Fitting a nanobody to the mixed surface of an AraC/XylS-type domain

A surface that interleaves charged and hydrophobic side chains poses two problems at once: a binder must cover the nonpolar patches without stranding the charges beside them. Such a site occurs on the target here, an HTH AraC/XylS-type domain-containing protein from Hyphomicrobiales. All structures and outcomes below are computed, with a model's assessment of the interface standing in for experiment.

Target sequence: MIKRGWPVRTYVTLLATTPHLLDKAAREFFGRSVKELLLERRLLEAKRLLMFTVRSVEYIADEIGFEDPAYFSRFFRKRTGDAPAAWRRHRLQGK

Starting nanobody: QVQLQESGGGLVQPGGSLRLSCAASGRIRINDSVSWFRQAPGKEREFVATANLLLGITFYADSVQGRFTVSRDNAKNTVYLQMNSLKPEDTAVYYCAITRFYVTSRNKTYWGQGTQVTVSS

In silico complex, binder last:
């Protein structure tokens, strides 16, 4: 459904090869850096894993590309208002 | 450090099918891109297929679109390439690759050692 001849095909190929060129393509095609796109998708996936699995916060951080669980926790709190464990607990209690 | 090992290559007649497997030594993460590349004798390595579950992307080179399917089984830490309607032009060494995207470190790509696919009458 992409009618443009270059951006999507090149974008996906570049995911496997050259981060610099990938960032240029992402900005041109999506209007955002690859780093920003990945952070947005990482946050969404963290919420899904917290709600729908019993995996630890450490496991979830690793799964989505955070090398440091403490940094993941600070990132998550900054974006959502709660640390991951607290956020999960609130959801399990019916919030 | 992820080690990758391809298998399933071999000799097949034109029009035939093969399924390649790529076993990973550790867990394949949703944030990983899994990819296949190939290299024919005297040619440069070329892209075949890739998938990334976090980004929701699956993409194929034009030369294999509609004939090849990439998939993964995360419980088995294995990536697959189903190759149908094979042509002599598909003859190559096929390489599995995993690219990990880290928040604070450089992205890393891990390569397998390759498996030979030969399509000949």
């Amino acid at each position: 459904m992409i009618k443009r001849g270059w951006p999507v095909r090149t974008y996906v190929t570049l995911l496997a090869t050259t981060p610099h060129l990938l960032d240029k393509a992402a900005r041109e095609f999506f209007g955002r850096s690859v780093k920003e796109l990945l952070l947005e998708r990482r946050l969404l996936e963290a919420k899904r894993l917290l709600m729908f699995t019993v995996r630890s916060v450490e496991y979830i951080a690793d799964e989505i590309g955070f090398e440091d669980p403490a940094y993941f926790s600070r990132f998550f709190r900054k974006r959502t208002g709660d640390a991951p464990a607290a956020w999960r607990r609130h959801r399990l209690q019916g919030k | 450090q992820v080690q990758l090992q391809e298998s399933g290559g071999g000799l097949v007649q034109p029009g035939g099918s093969l399924r390649l497997s790529c076993a990973a030594s550790g867990r394949i993460r949703i944030n990983d891109s899994v990819s296949w590349f190939r290299q024919a004798p005297g040619k440069e390595r070329e892209f075949v297929a890739t998938a990334n579950l976090l980004l929701g992307i699956t993409f194929y080179a034009d030369s294999v679109q509609g004939r090849f399917t990439v998939s993964r089984d995360n419980a088995k830490n294995t990536v697959y390439l189903q190759m149908n309607s094979l042509k002599p032009e598909d003859t190559a060494v096929y390489y599995c690759a995993i690219t990990r995207f880290y928040v604070t470190s450089r992205n890393k790509t891990y390569w397998g050692q390759g498996t030979q696919v030969t399509v000949s009458s």

Numbering is sequential along each chain, with no antibody scheme applied. Mutations are always in the nanobody. Each variant is built on and compared with the reference, the best design so far, initially the starting sequence.

The first variant combines Ser33→Gly, Ser105→Val and Thr109→Tyr. Only Ser105, in CDR3, has a steady partner, hydrogen bonding to target Glu67 through side chain and backbone. Predicted binding is essentially unchanged, and the reference stays. The pose shifts and Val105 merely grazes Glu67, suggesting that those bonds are dispensable.

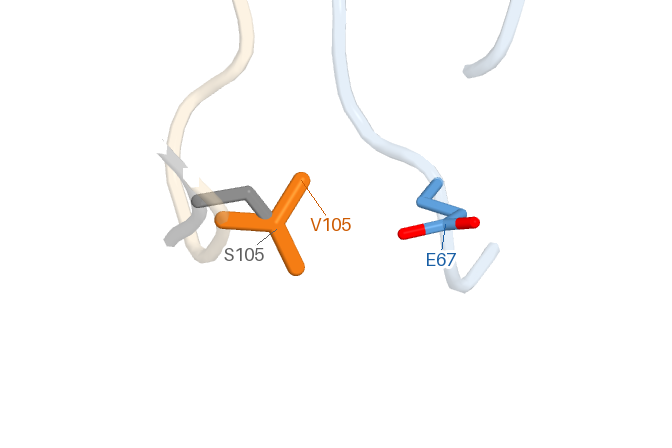
Ser105→Val beside target Glu67, with the old side chain gray, the new one orange and target residues blue. These views use one predicted model apiece and draw its polar contacts as dashes; the description keeps to bonds found in a majority of the models.

Gly56→Leu in CDR2 comes with Thr99→Asp in CDR3, where the original residues brush target Arg41 and Ala16, respectively. The model sees little difference, and neither is kept. Leu56 stays marginal and Asp99 finds no steady partner, as befits peripheral positions.

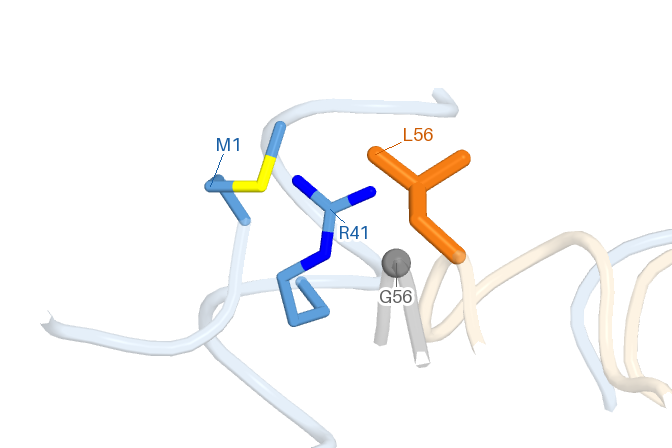
Gly56→Leu near target Met1 and Arg41.

Phe59→Trp and Ser105→Asp replace a CDR2 ring lying against target Arg9 and Val12, and the serine bonded to Glu67. Predicted binding holds level, so the reference stands. In a shifted pose, Trp59 meets target Val8 and Asp105 forms a salt bridge with target Lys35. Gains and losses elsewhere may cancel.

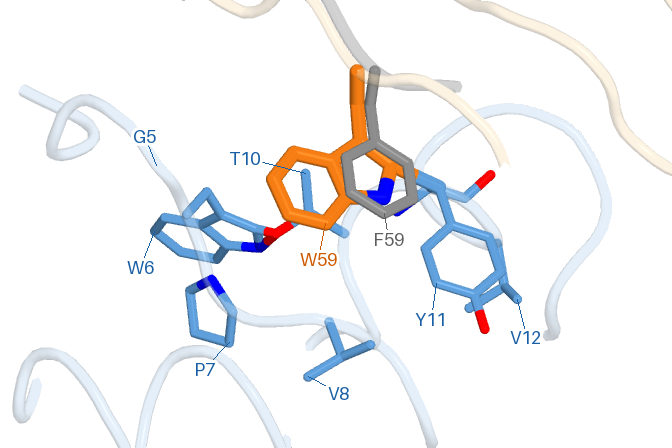
Phe59→Trp near target Val8, Tyr11 and Val12.

Next come Ile30→Val and Thr104→Ile. In CDR1, Ile30 rests against target Glu45 and Glu63, with a backbone hydrogen bond to the latter; Thr104 bonds to target Glu67 and touches Tyr71. There is no appreciable predicted change, and neither is adopted. Val30 preserves its predecessor's contacts, while Ile104 keeps only Tyr71, so the threonine hydroxyl appears expendable.

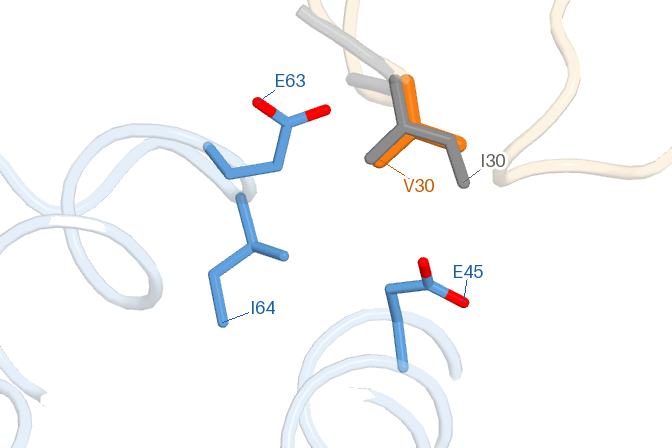
Ile30→Val beside target Glu45, Glu63 and Ile64.

Leu54→Tyr and Ile57→Val both alter CDR2. Leu54 lies against target Arg41, Arg42 and Glu45, and Ile57 against Val12. The result is a large predicted loss, and the pair is discarded. The model cannot place the nanobody reliably. Tyrosine may be too bulky among those long side chains, though the shorter valine could contribute.

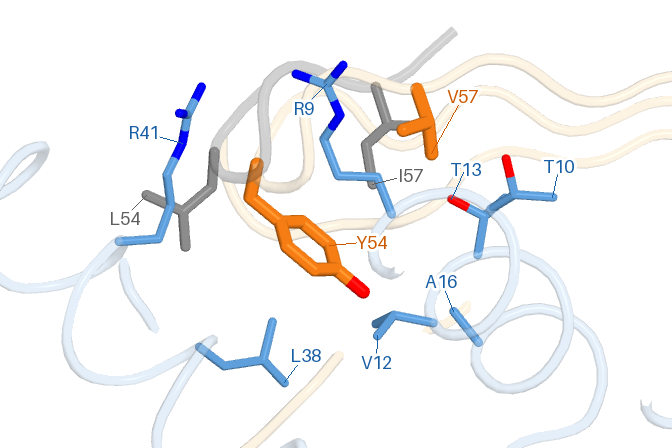
Leu54→Tyr and Ile57→Val near target Val12, Leu38 and Arg41.

Arg27→Thr accompanies Ile30→Tyr. Nanobody Arg27 touches target Tyr59 and forms salt bridges with target Asp62 and Glu63, next to where Ile30 sits. Predicted binding is reduced, and the reference stays. No dependable pose emerges; either the missing positive charge or crowding by the ring could be responsible.

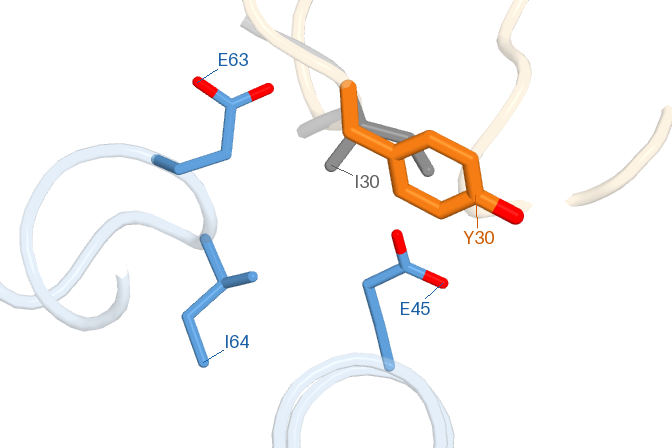
Ile30→Tyr beside target Glu45, Glu63 and Ile64.

Another variant joins Thr50→Ser, Ile57→Met and Val103→Trp. Thr50 skims target Val12, which Ile57 covers. Val103, in CDR3, nestles among target Leu39, Arg42 and Phe66, its backbone bonded to that of Gly65. By the model, this variant is far less likely to bind and is dropped. Its placement is uncertain, but an indole plausibly overfills the valine's niche.

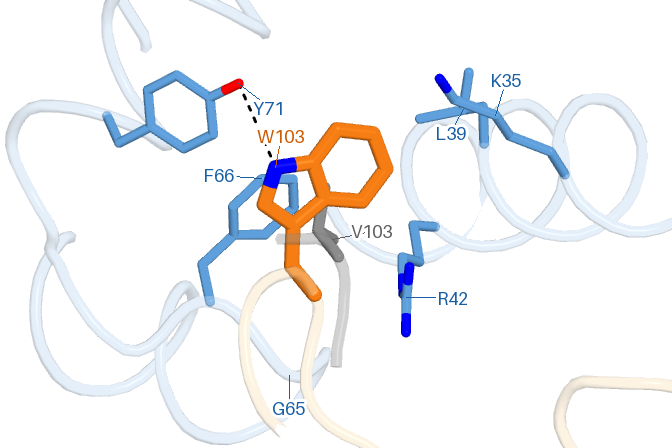
Val103→Trp among target Leu39, Arg42, Gly65 and Phe66.

Leu54→Ala and Val103→Leu change the two aliphatic residues that meet target Arg42. Predicted binding is greatly reduced, and both are rejected. Without a credible pose the cause is open: alanine may leave a gap, and leucine, longer and branched farther out, may fit poorly where valine sits.

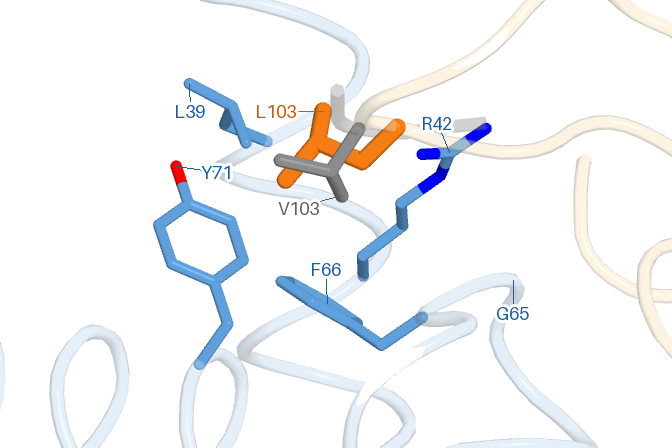
Val103→Leu among target Leu39, Arg42, Phe66 and Tyr71.

Leu55→Trp, Val103→Glu and Thr109→Val follow. Leu55, in CDR2, contacts target Leu15 and Leu38, Val103 occupies its niche, and Thr109 has no steady partner. A predicted loss results, leaving the reference in place. No trustworthy complex is modelled. Burying a carboxylate beside target Leu39 and Phe66 is probably costly, and tryptophan may add crowding.

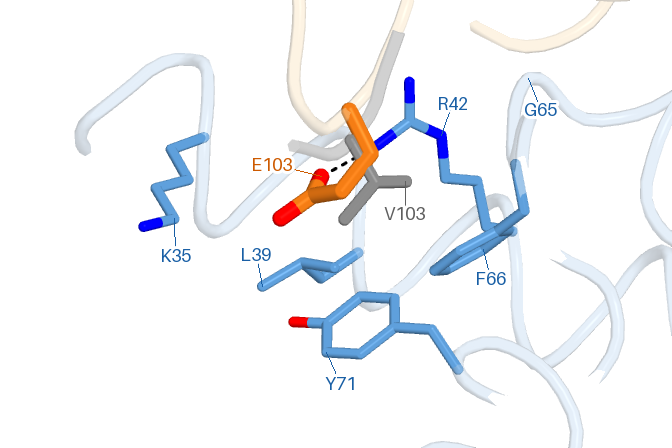
Val103→Glu near target Lys35, Leu39, Arg42 and Phe66.

Ile30→Leu is paired with Tyr102→Ser, which removes a CDR3 ring resting on target Glu67. Predicted binding is about the same, and neither is retained. Leu30 reproduces the contacts with target Glu45 and Glu63, while Ser102 hydrogen bonds to Glu67, perhaps compensating for the ring.

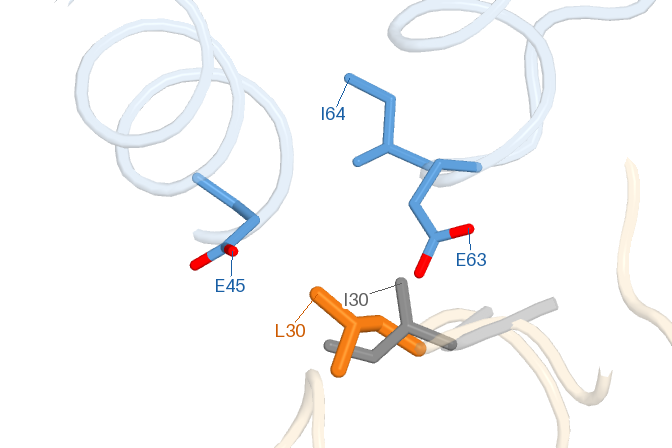
Ile30→Leu beside target Glu45, Glu63 and Ile64.

Ser33→Ala, Leu54→Tyr and Ser105→Glu affect, respectively, a residue without steady contacts, the leucine against target Arg41, Arg42 and Glu45, and a partner of Glu67. Predicted binding falls sharply, and the variant is set aside. No convincing pose remains. Since positions 33 and 105 have tolerated other mutations, Tyr54 is the likeliest cause.

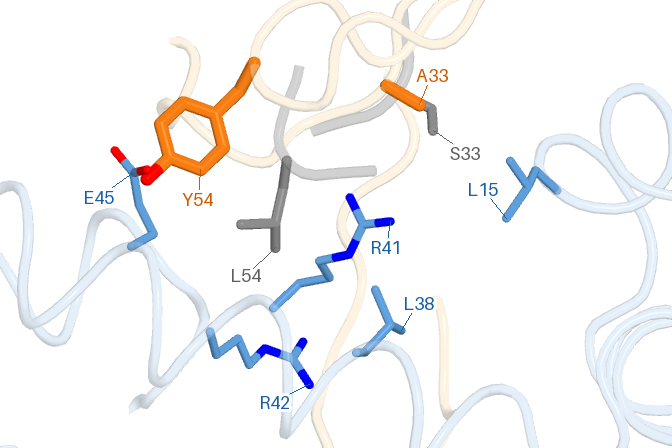
Leu54→Tyr and Ser33→Ala, laid onto the reference pose, near target Leu38, Arg41, Arg42 and Glu45.

Arg27→Lys, Leu54→Tyr and Thr104→Tyr alter the salt bridges to target Asp62 and Glu63, the packing around Arg42 and the bond to Glu67. The predicted loss is large, so the reference holds. Again the pose is unresolved. Tyr54 has now fared badly with different companions, which implicates it without isolating it.

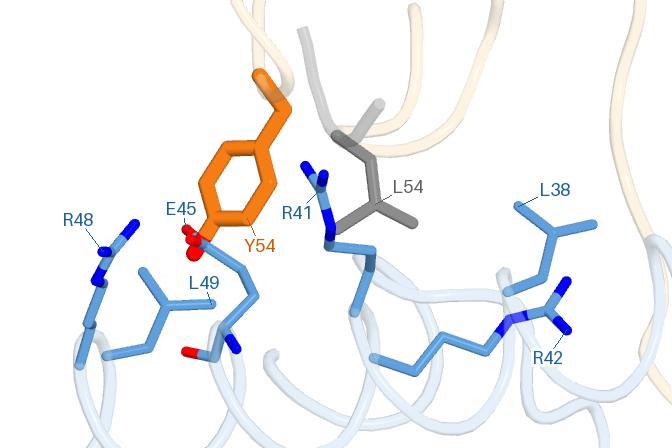
Leu54→Tyr, laid onto the reference pose, near target Arg41, Arg42 and Glu45.

Asn31→Ala and Ser35→Tyr both lie in CDR1, where Asn31 touches target Ile64 and Ser35 scarcely reaches Ala16. Predicted binding is improved, and this variant becomes the reference. In a shifted pose, Ala31 keeps Ile64 and gains a backbone-to-backbone hydrogen bond with target Glu63, as does Ile30. Tyr35 bonds to the backbone of target Ala16 and covers Ala16, Thr17 and Pro19. Closer backbone pairing or added ring contact could explain the gain.

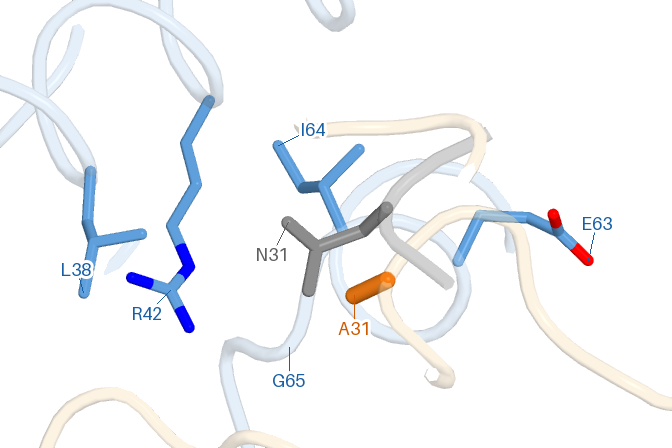
Asn31→Ala near target Glu63, Ile64 and Gly65.

Tyr35→Phe and Thr50→Gly remove the hydroxyl bonded to target Ala16 and a CDR2 side chain that grazes the same residue. The model finds this variant much less likely to bind, and it is dropped. With no reliable pose, the lost bond cannot be separated from glycine's possible loosening of CDR2.

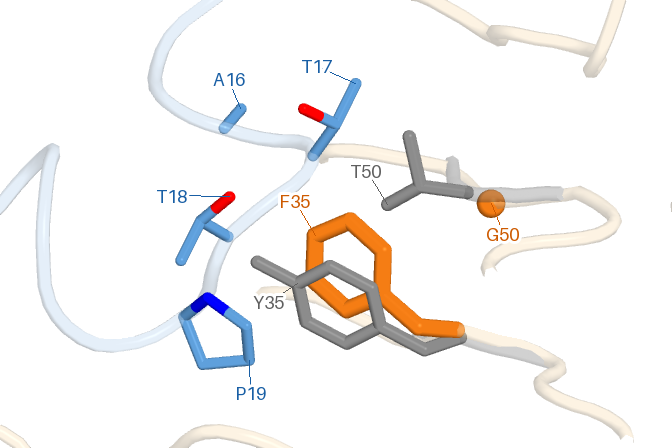
Tyr35→Phe and Thr50→Gly, laid onto the reference pose, near target Ala16, Thr17 and Pro19.

Phe101→Leu and Ser105→Ile modify CDR3. In the current reference, Phe101 touches target Leu22 and its backbone bonds to Arg42, while Ser105 bonds to target Arg27 and Glu67. The pair brings a predicted gain and is carried forward. Leu101 retains both contacts, Ile105 lies against Glu67, and the backbones of Ile105 and Thr104 both bond to that glutamate. The loop may sit better, though neither mutation can be credited alone.

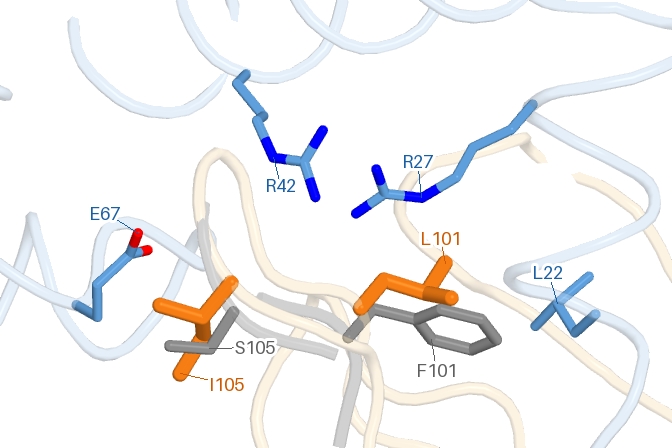
Phe101→Leu and Ser105→Ile near target Leu22, Arg27, Arg42 and Glu67.

Ser33→Asn, Asn52→Ala and Ile57→Leu come next. Ser33 now brushes target Leu22, Asn52 has no steady partner, and Ile57 covers target Val12. Predicted binding is improved, and all three enter the reference. Leu57 keeps Val12, while Asn33 and Ala52 make no lasting contact, so their own contacts explain little. Nearby, Leu54 gains target Leu38 and a backbone bond to Arg41, hinting that CDR2 settles differently, although Leu101 loses its bond to Arg42.

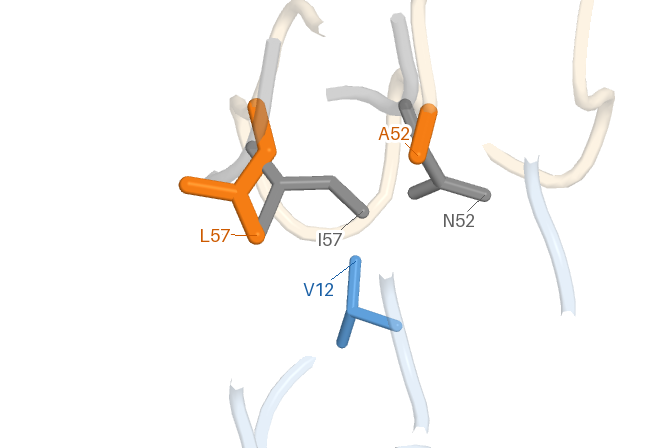
Ile57→Leu and Asn52→Ala, with target Val12.

Ile30→Leu, Tyr35→Ser and Tyr102→Arg replace the isoleucine against target Glu45 and Glu63 and two tyrosines that are by now marginal, one near Ala16 and the other near Arg42, Gly65 and Glu67. Predicted binding is effectively unchanged, and the reference is kept. The pose shifts: Leu30 preserves its contacts, Ser35 has no steady partner, and Arg102 leans on Glu67. Tyr35 thus appears inessential in this background.

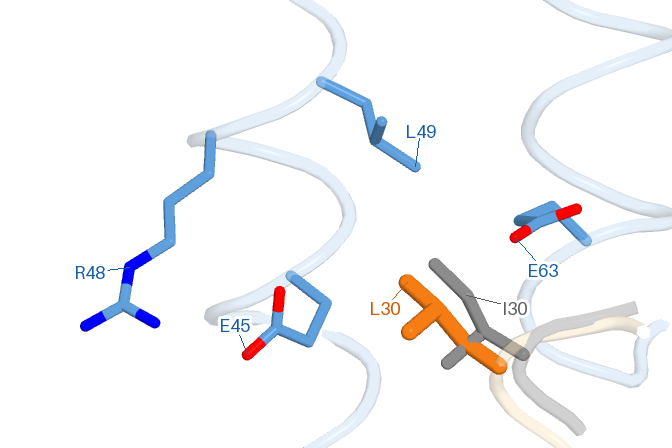
Ile30→Leu near target Glu45, Arg48, Leu49 and Glu63.

The best design overall carries Asn31→Ala, Ser33→Asn, Ser35→Tyr, Asn52→Ala, Ile57→Leu, Phe101→Leu and Ser105→Ile. Its predicted binding is greatly improved over the start, although the modelled interface is only moderately confident.

Final nanobody: QVQLQESGGGLVQPGGSLRLSCAASGRIRIADNVYWFRQAPGKEREFVATAALLLGLTFYADSVQGRFTVSRDNAKNTVYLQMNSLKPEDTAVYYCAITRLYVTIRNKTYWGQGTQVTVSS

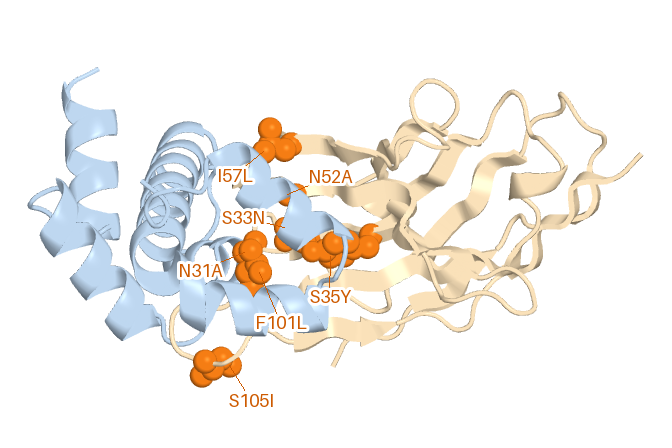
The final complex, with the target pale blue, the nanobody pale orange and side chains that differ from the start as orange spheres.

For this target, the predictions favor compact aliphatic side chains supported by backbone hydrogen bonds. Nanobody Val103 fits among target Leu39, Arg42 and Phe66, and Leu54 against Leu38, Arg41 and Arg42, while Leu55 and Leu57 cover the patch around target Val12. In CDR1, the favored arrangement has arginines at 27 and 29 facing the target's acidic Asp62 and Glu63, isoleucine, leucine or valine at 30, and alanine at 31 pairing its backbone with Glu63. Positions 104 and 105 hold target Glu67 largely through their backbones and, like 102, accept varied side chains. The predictions argue against replacing Leu54 or Val103, placing bulky rings at 30 or 55, and trimming Thr50 or removing Arg27, with the caution that each of these mutations was tested only alongside others.